Client: The target is an HPt domain-containing protein from Thermodesulfobacteriota.

Target sequence: MADLQWNRDFALEQTGGDEELLEELLELFTISSAGDLEELKAAVAAEDPEEVIKAAHSIKGASASLGIEAIRELALAMEEDARQGSIGVARSRLAELEDLLALVQRI

Starting minibinder: MPEIDLNEVAKELFKLEKKYAKKGKGVEYKYKGWTFYAGPWKDKDGVWFTVYIRDPNGEWKDPVEILVASEENVEELKRKIRERV

The two are predicted to dock like this:
Amino acid sequence: MADLQWNRDFALEQTGGDEELLEELLELFTISSAGDLEELKAAVAAEDPEEVIKAAHSIKGASASLGIEAIRELALAMEEDARQGSIGVARSRLAELEDLLALVQRI
Amino acid sequence: MPEIDLNEVAKELFKLEKKYAKKGKGVEYKYKGWTFYAGPWKDKDGVWFTVYIRDPNGEWKDPVEILVASEENVEELKRKIRERV
């Protein structure tokens, strides 16, 4: 089972201690990252590293801002690999990313 | 729909981020019914700035991320905000 490695204290600090705002931002993350995941799937199918970079970077930034370390690290790995012209990490770990994103909906 | 002066918004967000980045605190900036929540974070590449955007109707737009490094990043921030508004 995947572990989000979520730094809740960091995420809460981003909102100035506002727990309701944090909940709203987590909901926004799940909606926004679902769209990014679809773009990532399309980029892998098209074997298009530039589109992998764009989608992975968006997921990385959103997860980093909310302290979701497992997603941030996976998205970073996909982005770095795509900057080298490879989609291998994105292709091989796409299912893992999808599982991690689904876990955010439960927190 | 009121026109947003992206130069003013971007400069205020970078000014607030520079003031609060070392404290790890997010900041709020309101402009003509829009609300921007800006939070600094960092990784091996440097200091990043994530901007959450809420329109005057209370609807969230896709957030934007930018590496806080240079004046060129202000233009990229303006472009990303323009795409959401």

Consultant: All the structures and outcomes here are computed predictions, and none is confirmed by experiment.

Client: Is binding preserved, improved or reduced after changing the binder's tryptophan 48 to histidine?

Consultant: Preserved, by prediction. The starting design has no reliable placement on the target, and the smaller histidine ring in its third strand finds no consistent partner. The start remains the parent, meaning the best design so far, on which each replacement is made.

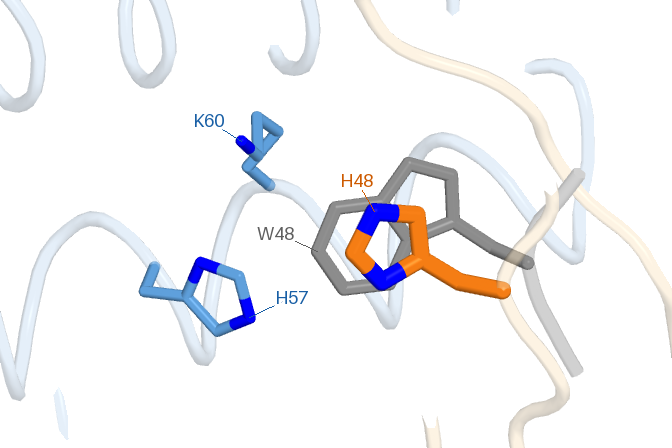
Tryptophan 48 to histidine near target His57 and Lys60, with the old side chain gray, the new one orange and target residues blue. Here and below, any dashes link polar atoms that lie close in one sampled model; a bond that most other predictions lack is treated as absent in the text.

Client: I'm deciding whether to order the tyrosine 52 to arginine variant. Does it bind better or worse than the parent?

Consultant: Worse; predicted binding drops. An aromatic ring in the third strand gives way to a flexible, positively charged side chain. Neither version docks convincingly, so contacts can't explain the loss.

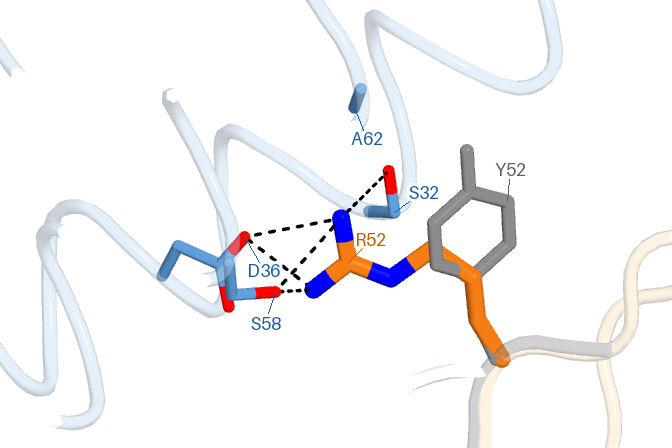
Tyrosine 52 to arginine, with the old binder laid onto the new pose, near target Ser32, Asp36, Ser58 and Ala62.

Client: If proline 40 to serine were the only difference from the parent, would binding stay the same?

Consultant: Yes, it is expected to stay about the same. Binder Ser40, in the second strand, makes a backbone hydrogen bond to target Gln14, but that brings no clear advantage over the uncertainly placed parent. Proline stays.

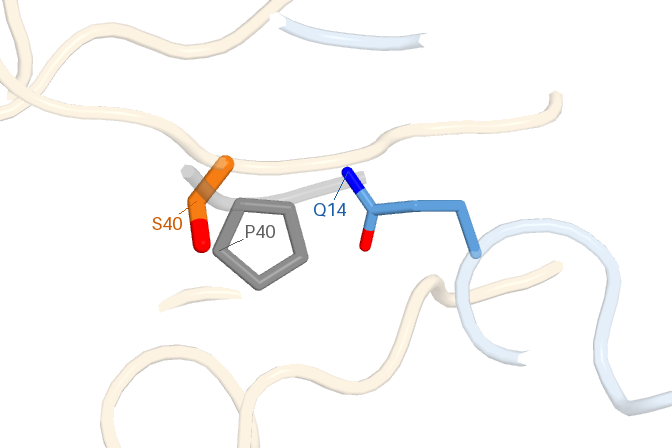
Proline 40 to serine beside target Gln14.

Client: Does tryptophan 60 to leucine preserve, improve or reduce binding?

Consultant: It preserves predicted binding. This loop residue becomes smaller while staying hydrophobic. The binder's placement is uncertain either way, so the trial says little about what a formed interface needs here, and the parent stands.

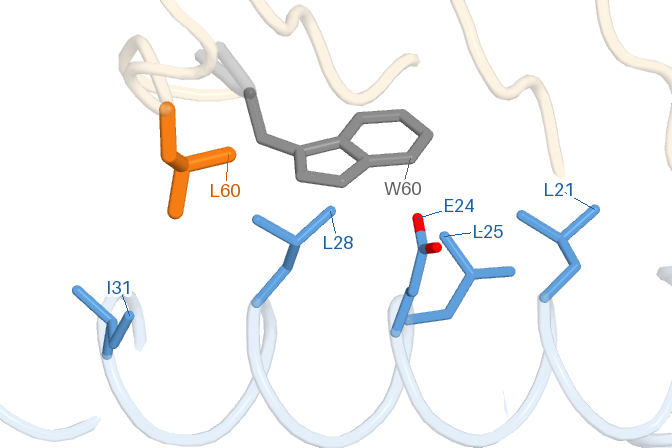
Tryptophan 60 to leucine near target Leu21, Glu24, Leu25, Leu28 and Ile31.

Client: Would lysine 42 to valine be a better or worse order than the parent?

Consultant: Worse; computed binding falls. Valine generally suits strands, and here it removes a positive charge from the second one. Without a trustworthy complex for either version, the cause stays open.

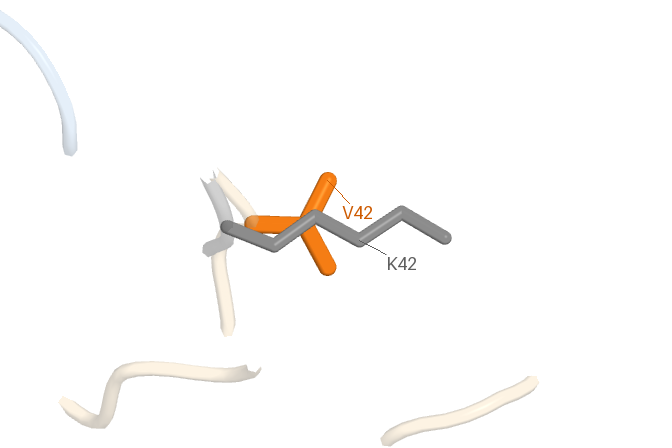
Lysine 42 to valine, with no target residue close enough to draw.

Client: With glycine 39 to leucine as the only difference, would binding remain the same?

Consultant: No, predicted binding would increase greatly. Where the parent has no settled placement, binder Leu39 now rests against target Gln14 and Ser65. Leucine probably supplies packing surface that glycine lacks, and it may also steady the second strand by limiting backbone freedom. This variant becomes the parent.

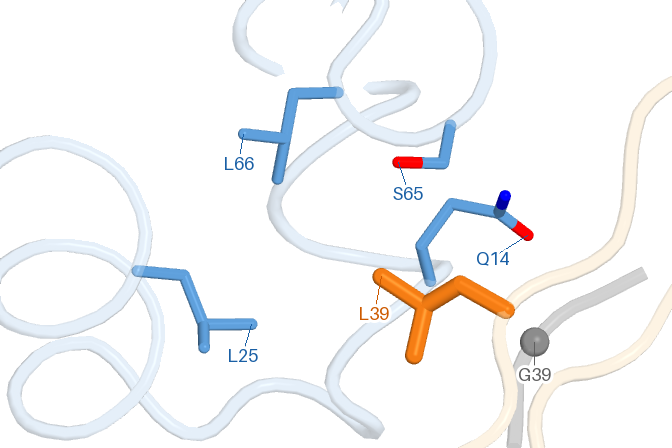
Glycine 39 to leucine among target Gln14, Leu25, Ser65 and Leu66.

Client: Is binding preserved, improved or reduced following isoleucine 4 to leucine?

Consultant: Preserved, in the prediction. Neither residue keeps a contact with the target from this loop, and exchanging such similar side chains plausibly disturbs little. The parent is unchanged.

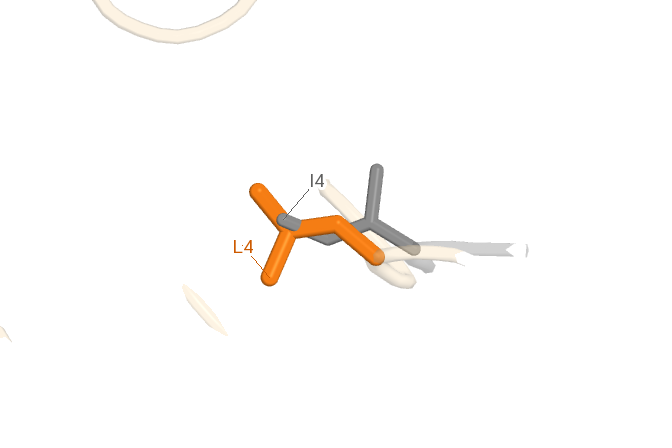
Isoleucine 4 to leucine, with no target residue within drawing range.

Client: I'm considering proline 63 to alanine. Better or worse than the parent?

Consultant: Far worse; modelled binding drops sharply. Both loop residues only graze target Ser32. Elsewhere, binder Asp62 gains a hydrogen bond to that serine, while binder Lys42 loses its backbone hydrogen bond to target Arg72. Proline's rigid ring may matter more for shaping the loop than for direct contact.

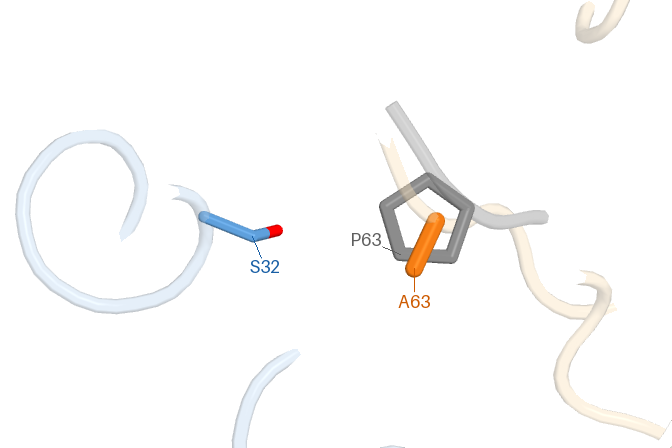
Proline 63 to alanine beside target Ser32.

Client: If only glutamate 65 to glutamine were introduced, would binding hold steady?

Consultant: No, it is predicted to increase. In the fourth strand, binder Glu65 just brushes target His57 and Ser58. Gln65 lies against target His57 and Gly61 and hydrogen bonds to the Ser58 backbone. Packing against target Ser65 also passes from binder Leu39 to Thr50. A neutral amide is easier to bury than a carboxylate and can donate hydrogen bonds, which may explain the closer fit. This replacement joins Leu39 in the parent.

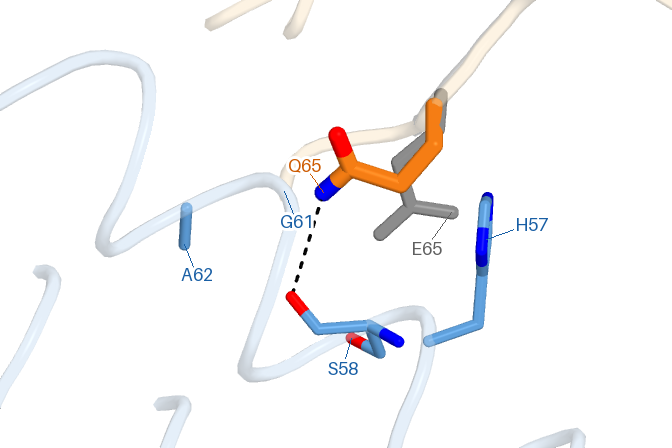
Glutamate 65 to glutamine near target His57, Ser58, Gly61 and Ala62.

Client: Does arginine 54 to proline leave binding preserved, improved or reduced?

Consultant: Greatly reduced, by prediction. Binder Arg54 forms a salt bridge with target Glu24, whereas proline has no lasting contact. The backbone bond to target Arg72 also goes, though binder Leu39 regains target Ser65. Besides removing the charge pair, proline may distort the third strand, since it lacks the backbone NH used in sheet pairing.

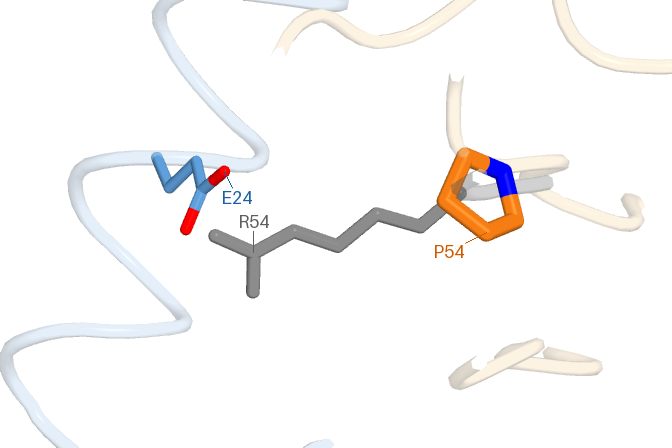
Arginine 54 to proline beside target Glu24.

Client: Should I expect better or worse binding if I order tryptophan 41 to asparagine?

Consultant: Expect much worse. From the second strand, binder Trp41 covers target Lys60, Gly61, Ala64 and Ser65, while asparagine reaches only Gly61 and Ala64. The bond to target Arg72 and binder Thr50's packing on target Ser65 disappear, although binder Pro63 settles against target Ser32. Small side chains leave this helix face open, probably suiting a broad ring better than a short amide.

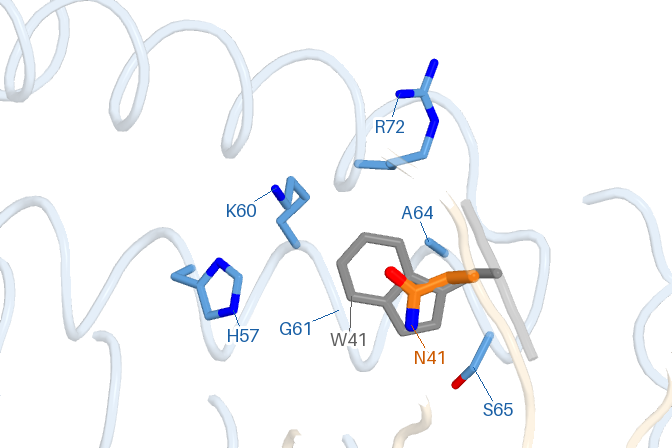
Tryptophan 41 to asparagine near target His57, Lys60, Gly61, Ala64, Ser65 and Arg72.

Client: Would binding be unchanged with just tryptophan 60 to isoleucine?

Consultant: No, computed binding would fall steeply. Binder Trp60 spans target Leu21, Glu24, Leu25 and Leu28 and hydrogen bonds to Glu24. Isoleucine meets only target Leu28 and Ile31, and the interface rearranges. Binder Tyr37 picks up target Glu24 and Leu25, and binder Gly26 bonds to the target Gln14 backbone, but binder Leu39 and Tyr52 lose their packing on Gln14 and Leu25, respectively. Tryptophan's breadth and ring NH seem to anchor this patch. Leucine's earlier neutral result may reflect a parent with no settled interface to lose.

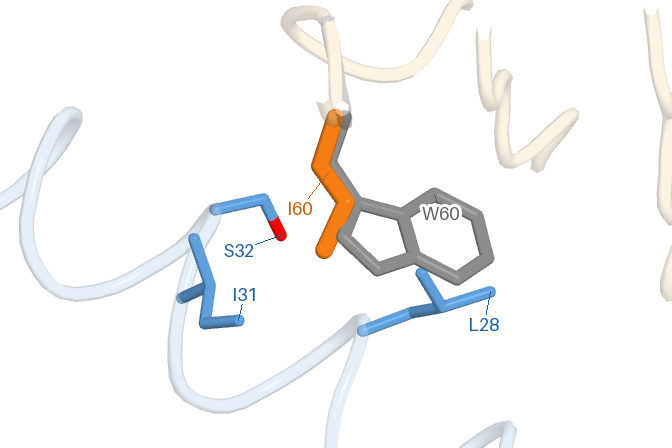
Tryptophan 60 to isoleucine, with the old binder laid onto the new pose, near target Leu28, Ile31 and Ser32.

Client: After asparagine 73 to glutamine, is binding preserved, improved or reduced?

Consultant: Preserved, as modelled. Neither amide engages the target steadily from the binder's second helix. Binder Thr50 loses its packing against target Ser65 at no evident cost, and the parent stays.

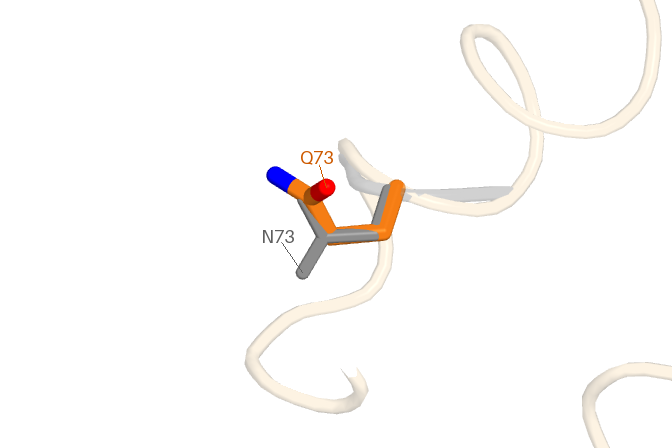
Asparagine 73 to glutamine, with no target residue near enough to show.

Client: Is proline 40 to threonine a better or worse candidate to order?

Consultant: Far worse for predicted binding. The backbone hydrogen bond to target Gln14 survives. Binder Gly26 gains a backbone bond to that glutamine and binder Leu39 meets target Ser65, while binder Trp60 loses packing against target Glu24. Those shifts hardly explain so large a drop; losing proline's backbone constraint might.

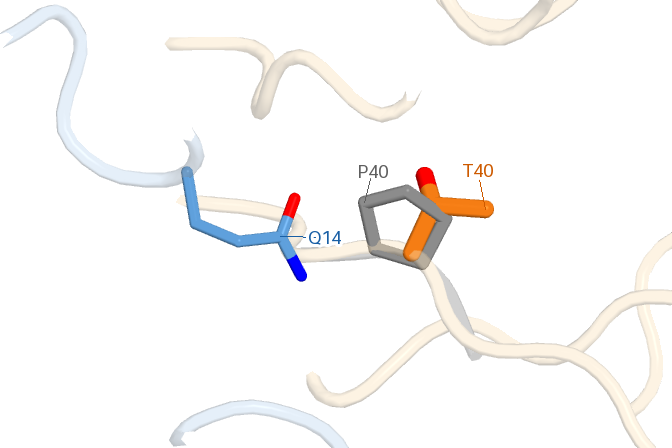
Proline 40 to threonine beside target Gln14.

Client: And with proline 40 to lysine alone, would binding stay level?

Consultant: No, it is predicted to decrease greatly. The bond to target Gln14 again persists, and binder Leu39 gains target Ser65, so contacts don't account for it. I infer that proline shapes the strand for this docking arrangement. Serine's tolerance belongs to the starting design, where that shape may not yet matter.

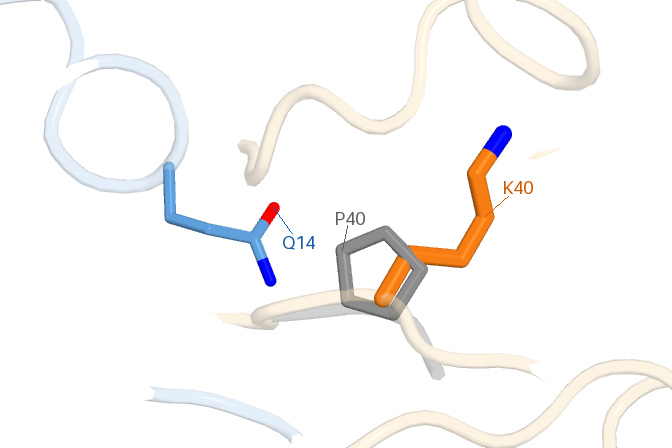
Proline 40 to lysine beside target Gln14.

Client: Is binding preserved, improved or reduced by lysine 42 to glutamate?

Consultant: Preserved, according to the prediction. Both residues bond to target Arg72 through the backbone, which probably explains why reversing the charge matters little. Packing against target Ser65 shifts from binder Thr50 to Leu39. Valine's earlier loss cautions against assuming that any side chain will do. The parent keeps lysine.

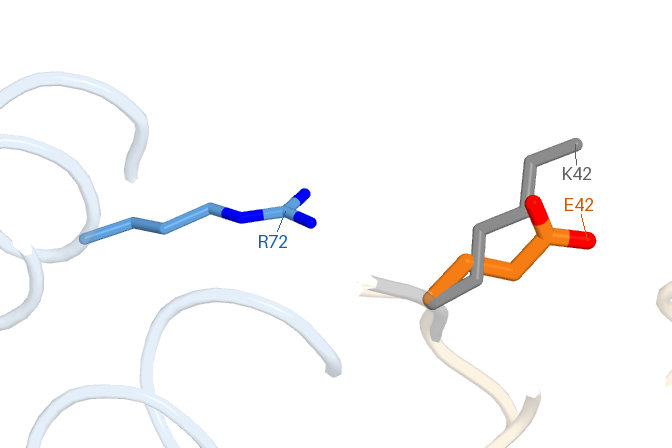
Lysine 42 to glutamate beside target Arg72.

Client: I might order threonine 50 to leucine. Does it bind better or worse?

Consultant: Worse; expected binding drops. Binder Thr50, in the third strand, hydrogen bonds to the target Gly61 backbone and touches Ser65. Leucine contacts target Ala62 and Ser65 but has no hydroxyl for that bond. Hydrogen bonds from binder Lys42, Tyr52 and Trp60 vanish too, suggesting that the extra bulk nudges the surfaces out of alignment.

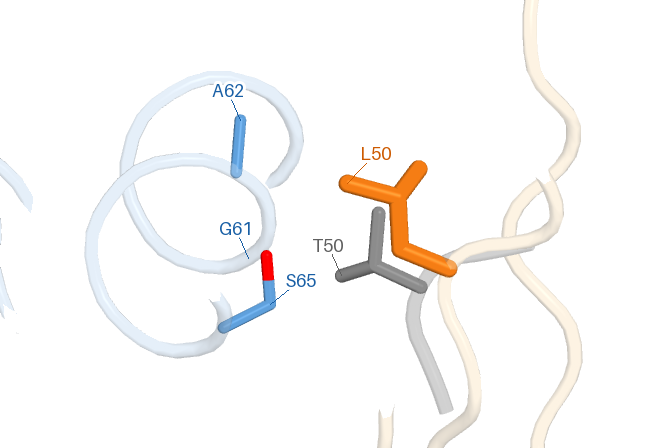
Threonine 50 to leucine near target Gly61, Ala62 and Ser65.

Client: If arginine 54 to aspartate were the sole change, would binding remain the same?

Consultant: No, modelled binding would decrease. The salt bridge to target Glu24 is lost, and the short, negative aspartate finds no stable partner. The bond to target Arg72 and binder Thr50's packing on target Ser65 go too. Together with the proline trial, this suggests that arginine's reach and positive charge matter.

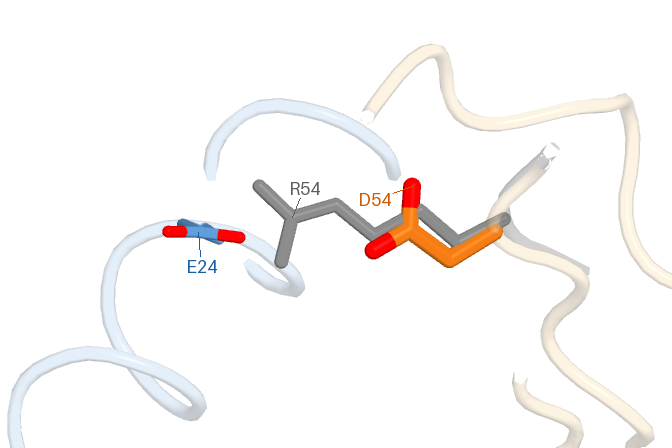
Arginine 54 to aspartate beside target Glu24.

Client: Is binding preserved, improved or reduced following glycine 26 to serine?

Consultant: Improved, by prediction. Binder Gly26 only skims target Gln14, whereas Ser26 hydrogen bonds to its backbone, and binder Leu39 regains packing against target Ser65. Serine adds a hydroxyl with little bulk and may also make the loop less flexible. This replacement is carried forward.

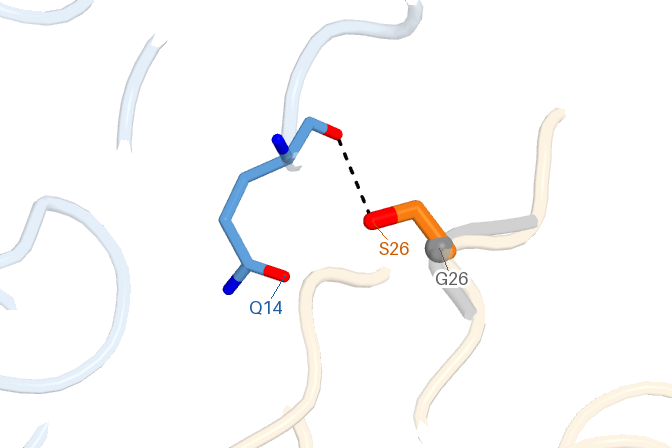
Glycine 26 to serine beside target Gln14.

Client: Which design is best overall?

Consultant: The one combining glycine 39 to leucine, glutamate 65 to glutamine and glycine 26 to serine. Its predicted binding is far better than the start's, and its interface is modelled with confidence.

Final sequence: MPEIDLNEVAKELFKLEKKYAKKGKSVEYKYKGWTFYALPWKDKDGVWFTVYIRDPNGEWKDPVQILVASEENVEELKRKIRERV

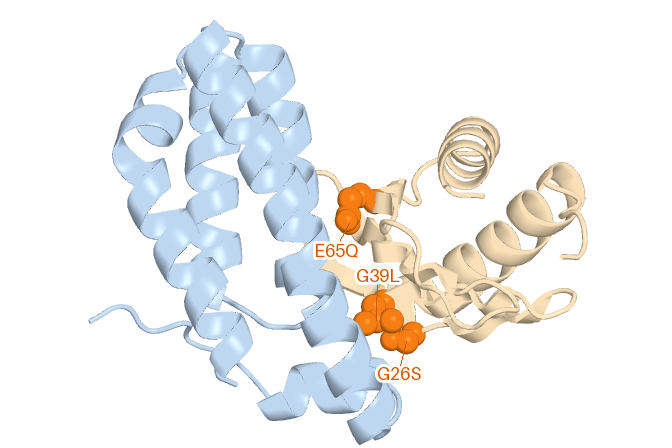
The whole final complex, with the target pale blue, the binder pale orange and side chains that differ from the start as orange spheres.

Client: What does this target want from a binder?

Consultant: The predictions favor a sheet and its loops laid across the target's helices. Around target Gln14, they favor leucine for packing at binder position 39 and a small hydrogen-bonding residue at 26. Along the target helix from His57 to Ser65, they favor a broad aromatic ring at binder position 41, a compact hydroxyl-bearing side chain at 50 and a neutral amide at 65. Binder Asp43 also pairs with target Lys60, and binder Trp48 lies against target His57, though no trial establishes their worth.

The target patch of Leu21, Leu25 and Leu28 is covered by binder aromatics Tyr37, Tyr52 and Trp60, while neighboring target Glu24 is best served by a long, positive side chain at binder position 54. Binder Pro40 and Pro63 appear to hold the shape, and position 42 bonds to target Arg72 through the backbone with either charge.

Once this interface is formed, the predictions argue against shrinking binder Trp41 or Trp60, replacing either of those prolines, putting a bulky hydrophobe at 50 or removing the positive charge at 54.